Target, a bacterial PTS EIIA type-2 domain-containing protein: MRLEEILAVDAIEVNIGVKDKSELLARMVELAAKSGRVNNREEVLKDIIERERLMSTGIGKGIALPHAKTNGVDDTVGSFVILRDVLDFESLDGEPVKLAFMLLGREANVGLHLRILSKISRILNDDEYKERILSMGSGMELIDFFKNLEEEE

Starting minibinder, 90 residues: SAVERLKRNVRRYLRKLRRLKRRAEREPGEGSDDYLEALFMLVVNLKNGADIYLEKAKETDDEDDAEYYRELYEETMEKYEEAKEEYDSF

Structure prediction before any mutation:
């Protein structure tokens, strides 16, 4: 599945200002909802908070992949943010987060979820790609970047 | 230190992962999916942690520190290999 199919331009916010982890998760659910695939924001937020509470979804190096299985979406959907100010996310390496990709999907799609998480984690862990992403000024630039990268694969 | 935080956090994560594994054994299906997802996250975090240790070993001019970081790298890579082998078996 291509990232542009699950990540709408309107679900991307560069330079987002949030005060804490709870606000970030809520804002990313609101962003994901702009795709029209979120049928119950309260349920989605409850499920993402419960998943995050079990174990942090930070993967280190300033990156978080908040994700949950939830019946509050009709299909797989994501959101992406570049934070204005880094945020403590309780990542295993202790580094504050600068980038986050949220992934939401239904229970029956676990294999798809892991493939998407694996793809995005590989992209964001590439220091050259991460540096380029951090310099972007719009959601359209980010979408174009993902399209070009996926066409080369 | 950042190194000690990483070590402590990994130990904490492994304890939670063992609890999820026991739940997966009781509740095949949903429990197994939750365990596999958590194992994936551990695999990614261990590789990134190992990369940090390797970079620190290259950056220092102190050979005792460099050897210390290389030992941490090896230890972390061993944990990574074990986690990845299990993940790949699903």
């Amino acid at each position: 599945m291509r990232l542009e199919e699950i990540l709408a331009v309107d679900a991307i916010e560069v330079n987002i200002g949030v005060k804490d982890k709870s606000e970030l998760l809520a804002r990313m659910v609101e962003l994901a909802a702009k795709s029209g695939r979120v049928n119950n924001r309260e349920e989605v937020l409850k499920d993402i908070i419960e998943r995050e509470r079990l174990m942090s979804t930070g993967i280190g190096k300033g990156i978080a992949l908040p994700h949950a299985k939830t019946n509050g979406v009709d299909d797989t959907v994501g959101s992406f943010v570049i934070l204005r100010d880094v945020l403590d996310f309780e990542s295993l390496d202790g580094e504050p987060v600068k980038l986050a990709f949220m992934l939401l999907g239904r229970e029956a799609n676990v294999g798809l979820h892991l493939r998407i998480l694996s793809k995005i984690s590989r992209i964001l862990n590439d220091d050259e790609y991460k540096e380029r992403i951090l310099s972007m000024g719009s959601g359209m630039e980010l979408i174009d970047f993902f399209k070009n990268l996926e066409e080369e694969e | 230190s950042a190194v000690e935080r990483l070590k402590r956090n990994v130990r904490r994560y492994l304890r939670k992962l063992r609890r999820l594994k026991r739940r997966a054994e009781r509740e095949p299906g949903e429990g197994s999916d939750d365990y596999l997802e958590a194992l994936f996250m551990l695999v990614v975090n261990l590789k990134n942690g190992a990369d940090i240790y390797l970079e620190k070993a290259k950056e220092t001019d102190d050979e005792d520190d460099a050897e210390y970081y290389r030992e941490l790298y090896e230890e972390t890579m061993e944990k990574y290999e074990e986690a990845k082998e299990e993940y790949d078996s699903f």

The site combines a helical face of the target, bearing Val110, Leu114 and Leu117, with loops carrying Met55, Ile59 and Leu92. The target's Arg51, Lys61, His67 and Lys69 add polar and charged groups. Binder helix 2 runs across the site, while helix 1 rests against target Met55 and Leu92. All structures and binding outcomes here are computed, and none is measured. Each design is compared with its parent sequence, the best one found up to that point.

## Design 1: E30K and F40P

The E30K/F40P form of the binder is predicted to grip the target far less tightly. Lys30 removes a like-charge pairing with target Glu107, but Pro40 loses the phenyl ring's contacts with target Leu117 and Ser118, touching Val110 and Leu114. Proline probably also distorts helix 2, since neighboring binder residues change partners.

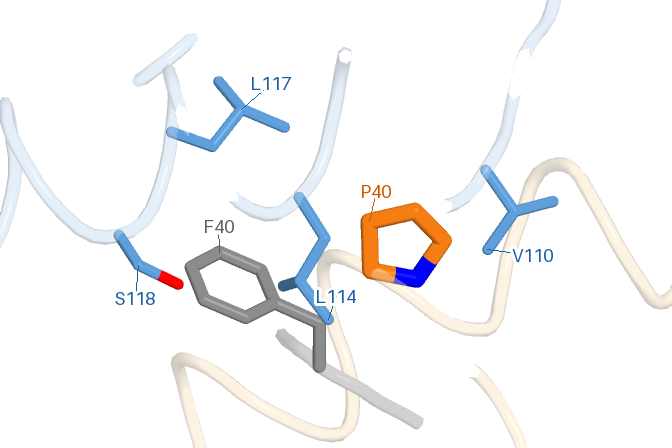
F40P beside target Val110, Leu114, Leu117 and Ser118, with the old side chain gray, the new one orange and target residues blue. Dashes in these pictures mark polar contacts in a single prediction; some don't hold up in repeat predictions, and the text doesn't count them.

## Design 2: E37Q and F40L

Introducing E37Q and F40L gives a decline in predicted binding. On helix 2, Gln37 gives up glutamate's salt bridge to target Arg51 and hydrogen bond to His67. The smaller Leu40 retains only target Leu117, and binder Met41 leaves target Thr57 and Ile59. Both polar and nonpolar losses may contribute.

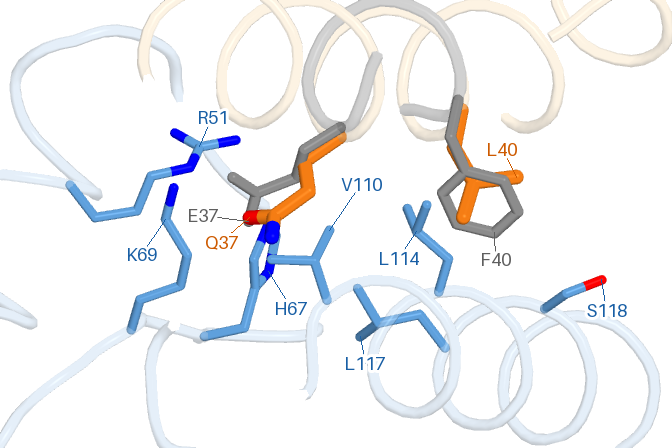
E37Q and F40L with target Arg51, His67, Leu114, Leu117 and Ser118.

## Design 3: L20D, D34Q and N48L

Versus the parent sequence, the design with L20D, D34Q and N48L is predicted to bind far worse. Leu48 lies against the target loops but cannot reproduce asparagine's hydrogen bonds to the target's Ile59 backbone and Asn125. Gln34 loses the salt bridge to target Lys69, and Asp20 drops a marginal contact with target Met55. The added packing apparently fails to offset these losses.

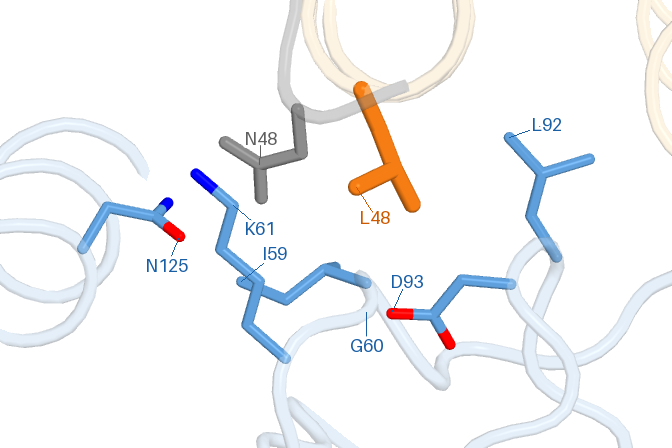
N48L among target Ile59, Gly60, Lys61, Leu92, Asp93 and Asn125.

## Design 4: Y13W and E30W

The Y13W/E30W binder is expected to hold the target much less tightly. On helix 1, Trp13 keeps target Met55 but trades Leu92 for Ser56, while Trp30 finds no stable partner. The bulkier indole may fit position 13 poorly, although these modest contact changes do not explain the size of the decline.

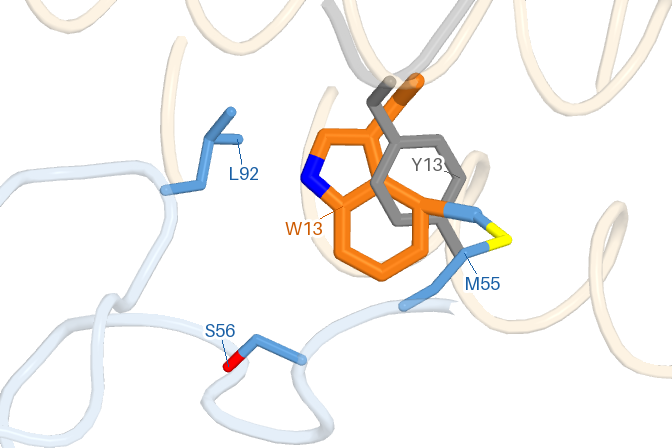
Y13W beside target Met55, Ser56 and Leu92.

## Design 5: Y13F and V44Q

Introducing Y13F and V44Q improves predicted binding, and both swaps enter the parent sequence. Phe13 contacts target Met55 and Leu92 as tyrosine does, and shedding the hydroxyl may suit these nonpolar neighbors. Gln44 stays against target Ile59 and reaches Ser121 with a new hydrogen bond. Either swap could account for the gain.

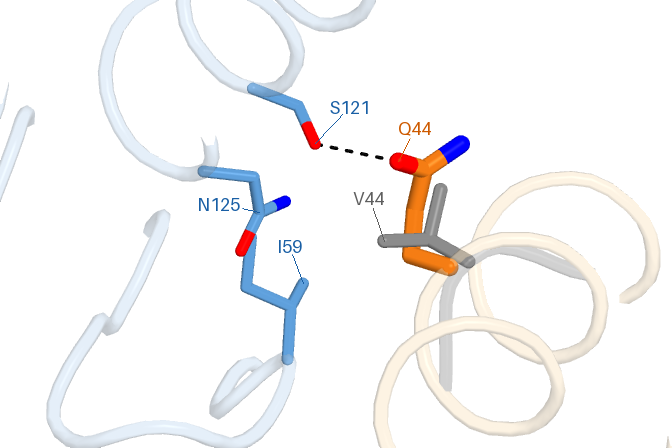
V44Q with target Ile59, Ser121 and Asn125.

## Design 6: E37Y and L46N

Compared with the parent sequence, E37Y with L46N is modelled to bind about equally well, and neither is kept. Tyr37 exchanges the bonds to target Arg51 and His67 for broad packing across His67, Lys69, Val110, Leu114 and Leu117. Position 46 makes no lasting target contact before or after, while binder Asn9 loses its hold on target Leu92. Gains and losses may cancel.

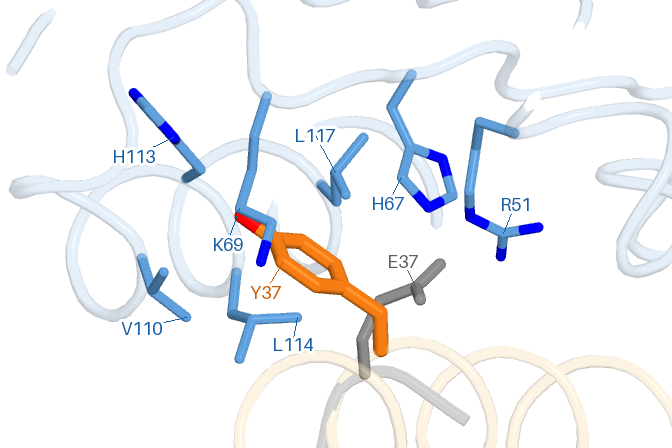
E37Y among target Arg51, His67, Lys69, Val110, Leu114 and Leu117.

## Design 7: F40H, N45I and D51N

The form carrying F40H, N45I and D51N has a far weaker predicted grip. His40 keeps phenylalanine's partners but sets a more polar ring against the target leucines. Ile45 loses the hydrogen bond to the target's Gly58 backbone, and neutral Asn51 loses the salt bridge to target Lys61. The cost cannot be assigned to any one of these helix 2 swaps.

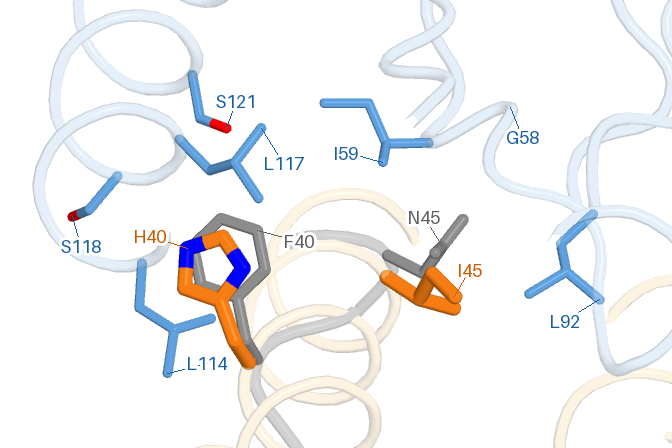
F40H and N45I with target Gly58, Ile59, Leu92, Leu114, Leu117 and Ser118.

## Design 8: K16R and D33G

With K16R and D33G, computed binding declines. Arg16 rests on target Leu54 and Met55 without lysine's hydrogen bond to the Leu54 backbone, so conserving the charge does not conserve the interaction. Gly33 only grazes target Val110, which aspartate contacts more fully, and its flexibility may loosen helix 2.

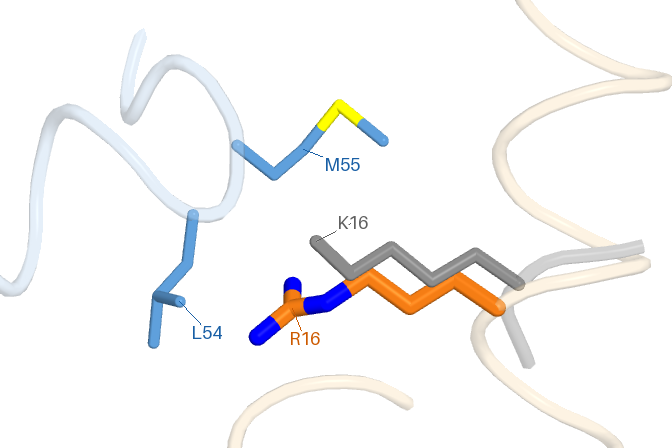
K16R beside target Leu54 and Met55.

## Design 9: F13Y and E37L

Against the parent sequence, the F13Y/E37L design is predicted to bind worse. Restoring Tyr13 leaves that position's partners unchanged. Leu37 reaches target Val110 and Leu114 but forfeits the polar bonds to Arg51 and His67. Hydrophobicity alone may be insufficient at position 37, though the returning hydroxyl at 13 could share the cost.

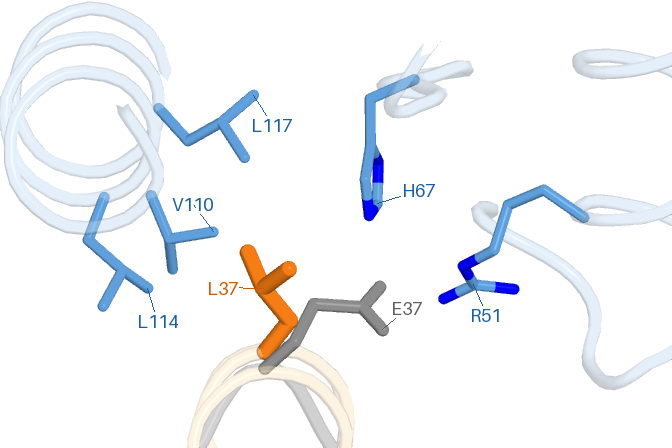
E37L with target Arg51, His67, Val110 and Leu114.

## Design 10: K16M, E37N and N48V

The K16M/E37N/N48V binder is expected to grip less tightly. Met16 loses the hydrogen bond to the target's Leu54 backbone, and Val48 loses those to target Ile59 and Asn125. Asn37 hydrogen-bonds to target Arg51 and His67 but has no charge for a salt bridge. Each swap thus removes a polar interaction, a plausible source of the decline.

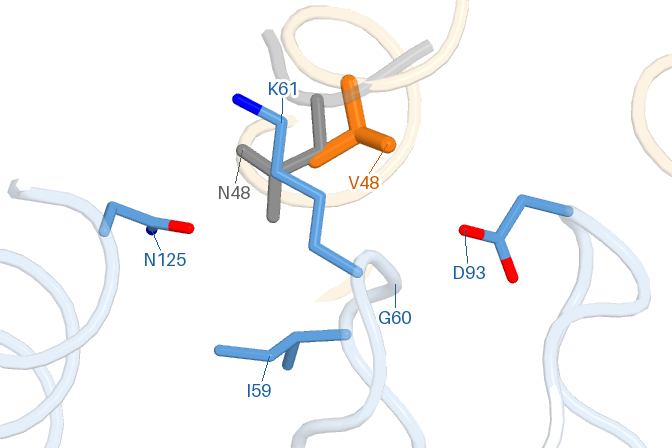
N48V among target Ile59, Lys61, Asp93 and Asn125.

## Design 11: D33V and F40I

Introducing D33V and F40I produces a large drop in predicted binding. Val33 adds contact with target Lys69, but Ile40 no longer reaches target Leu114, and binder Gln44 loses its bond to target Ser121. New polar contacts from binder Glu37 do not compensate. A branched aliphatic side chain seems a poor substitute for the flat ring at 40.

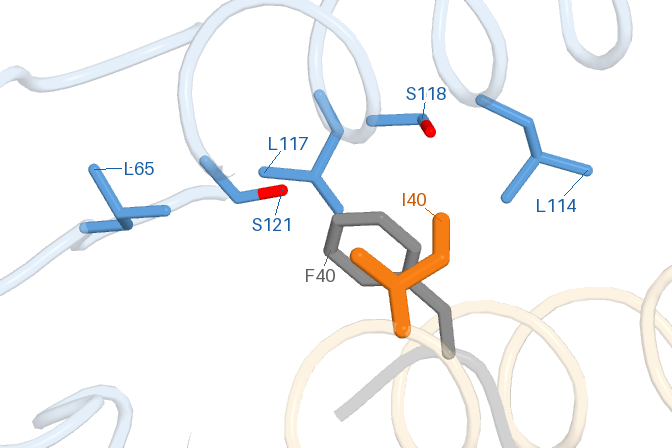
F40I beside target Leu114, Leu117, Ser118 and Ser121.

## Design 12: L36N and Y87Q

Relative to the parent sequence, L36N with Y87Q is modelled to bind far worse. Binder Leu36 covers target Leu114, whereas polar Asn36 scarcely meets it. On helix 3, Gln87 loses tyrosine's faint contact with the same residue. Burial of this target leucine may matter considerably, although the swaps could also disturb the binder's own fold.

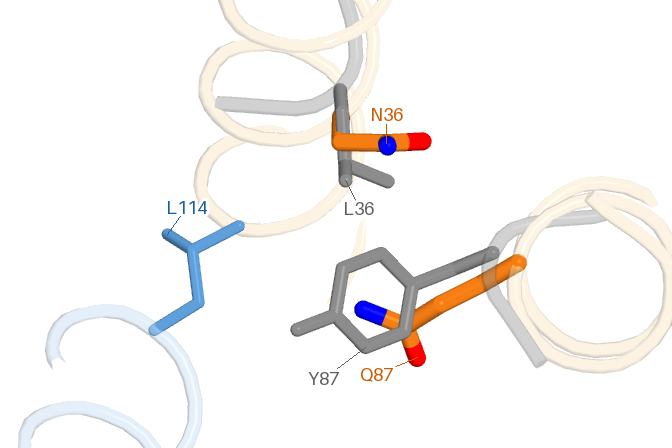
L36N and Y87Q with target Leu114.

## Design 13: E37Y and N45S

The E37Y/N45S form is predicted to grip more tightly and becomes the parent sequence. Tyr37 again gives up target Arg51 to spread across His67, Lys69 and the helical face, now also hydrogen-bonding to His113. Ser45 preserves the bond to the target's Gly58 backbone with a smaller side chain. Because E37Y brings no net gain alongside L46N, the accompanying swap appears to matter.

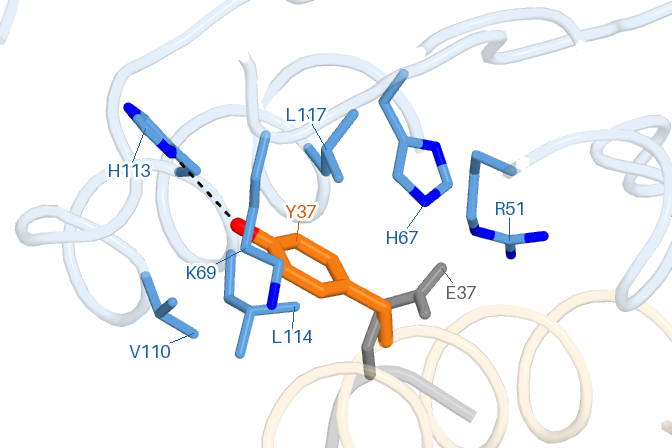
E37Y among target His67, Lys69, Val110, His113, Leu114 and Leu117.

## Design 14: Q44V and D51E

Introducing Q44V and D51E gives essentially no shift in predicted binding, so the parent sequence stands. Val44 keeps target Ile59 but loses the Ser121 hydrogen bond. The longer Glu51 merely brushes target Lys61, with no salt bridge. Neither polar link seems essential in this background.

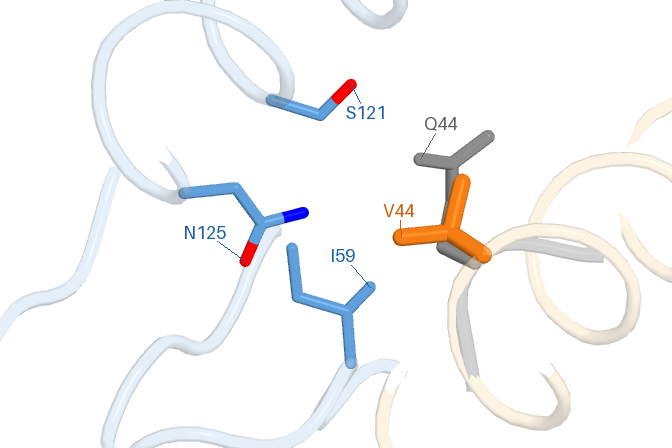
Q44V with target Ile59, Ser121 and Asn125.

## Design 15: A2E, Y53F and D88E

Versus the parent sequence, the design with A2E, Y53F and D88E is predicted to bind better, and all three are carried forward. Phe53, on helix 2, settles against target Leu92 and Asp93, where tyrosine makes no stable contact. Binder Ser45, Asn48 and Ile52 also gain loop contacts. Positions 2 and 88 remain off the interface, making Y53F the likeliest contributor, though it is not tested alone.

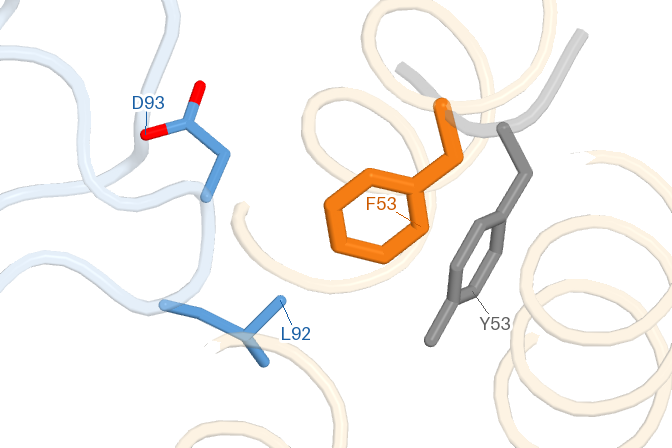
Y53F beside target Leu92 and Asp93.

## Design 16: L6E and Q44R

The L6E/Q44R binder has a weaker computed grip. Arg44 keeps glutamine's contacts and adds a hydrogen bond to target Ser118. Glu6, however, largely loses leucine's contact with target Asp93, perhaps through charge repulsion, and binder Asn9 loses its bond to the target's Leu92 backbone. The helix 1 losses may outweigh any benefit from arginine.

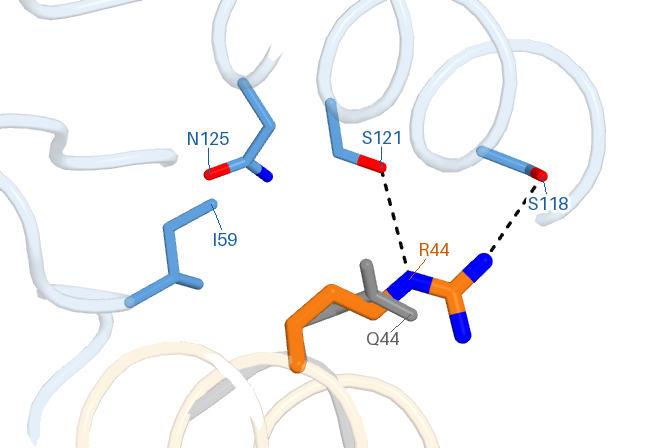
Q44R with target Ile59, Ser118, Ser121 and Asn125.

## Design 17: Y37E, Q44V and S45L

Introducing Y37E, Q44V and S45L brings a steep decline in predicted binding. Glu37 recovers the salt bridge to target Arg51 but keeps only Leu114 of tyrosine's partners. Leu45 loses the bond to the target's Gly58 backbone, and Val44 the bond to target Ser121. Since Q44V is tolerated in design 14, the other two swaps are the more probable causes.

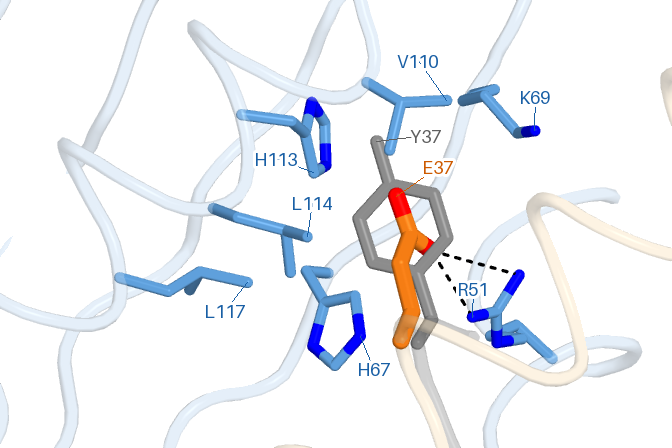
Y37E among target Arg51, His67, Lys69, His113, Leu114 and Leu117.

## Overall best design and site preferences

Design 15 is the best overall and is predicted to bind far better than the start, with a confidently modelled interface. It carries A2E, Y13F, E37Y, V44Q, N45S, Y53F and D88E.

Final sequence: SEVERLKRNVRRFLRKLRRLKRRAEREPGEGSDDYLYALFMLVQSLKNGADIFLEKAKETDDEDDAEYYRELYEETMEKYEEAKEEYESF

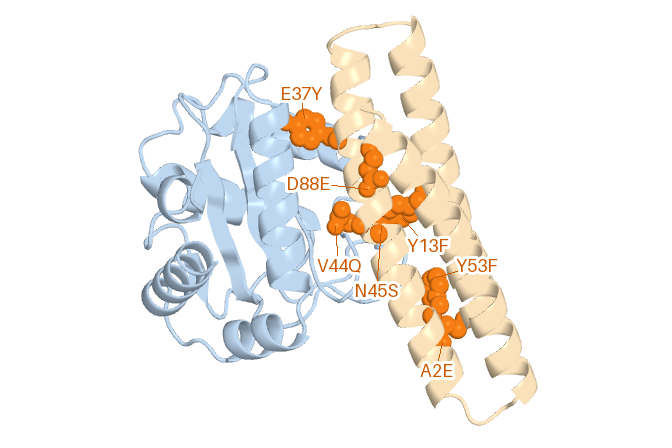
The final complex, with the target pale blue, the binder pale orange and side chains that differ from the start as orange spheres.

Every design combines swaps, so preferences at single positions are inferences. The predictions favor a helix 2 that covers the target's helical face with Leu36, Tyr37 and Phe40. Along the target loops, they favor compact polar side chains that bond to backbone, namely binder Ser45 and Asn48. Around target Leu92, they favor phenylalanine at binder positions 13 and 53. Positions 44 and 51 appear more permissive, accepting valine and glutamate together.

The predictions disfavor every design that replaces binder Phe40 or puts an aliphatic side chain at 45 or 48. More tentatively, they argue against a polar residue at 36, tryptophan at 13, an acid at 6 near target Asp93, and proline or glycine within helix 2.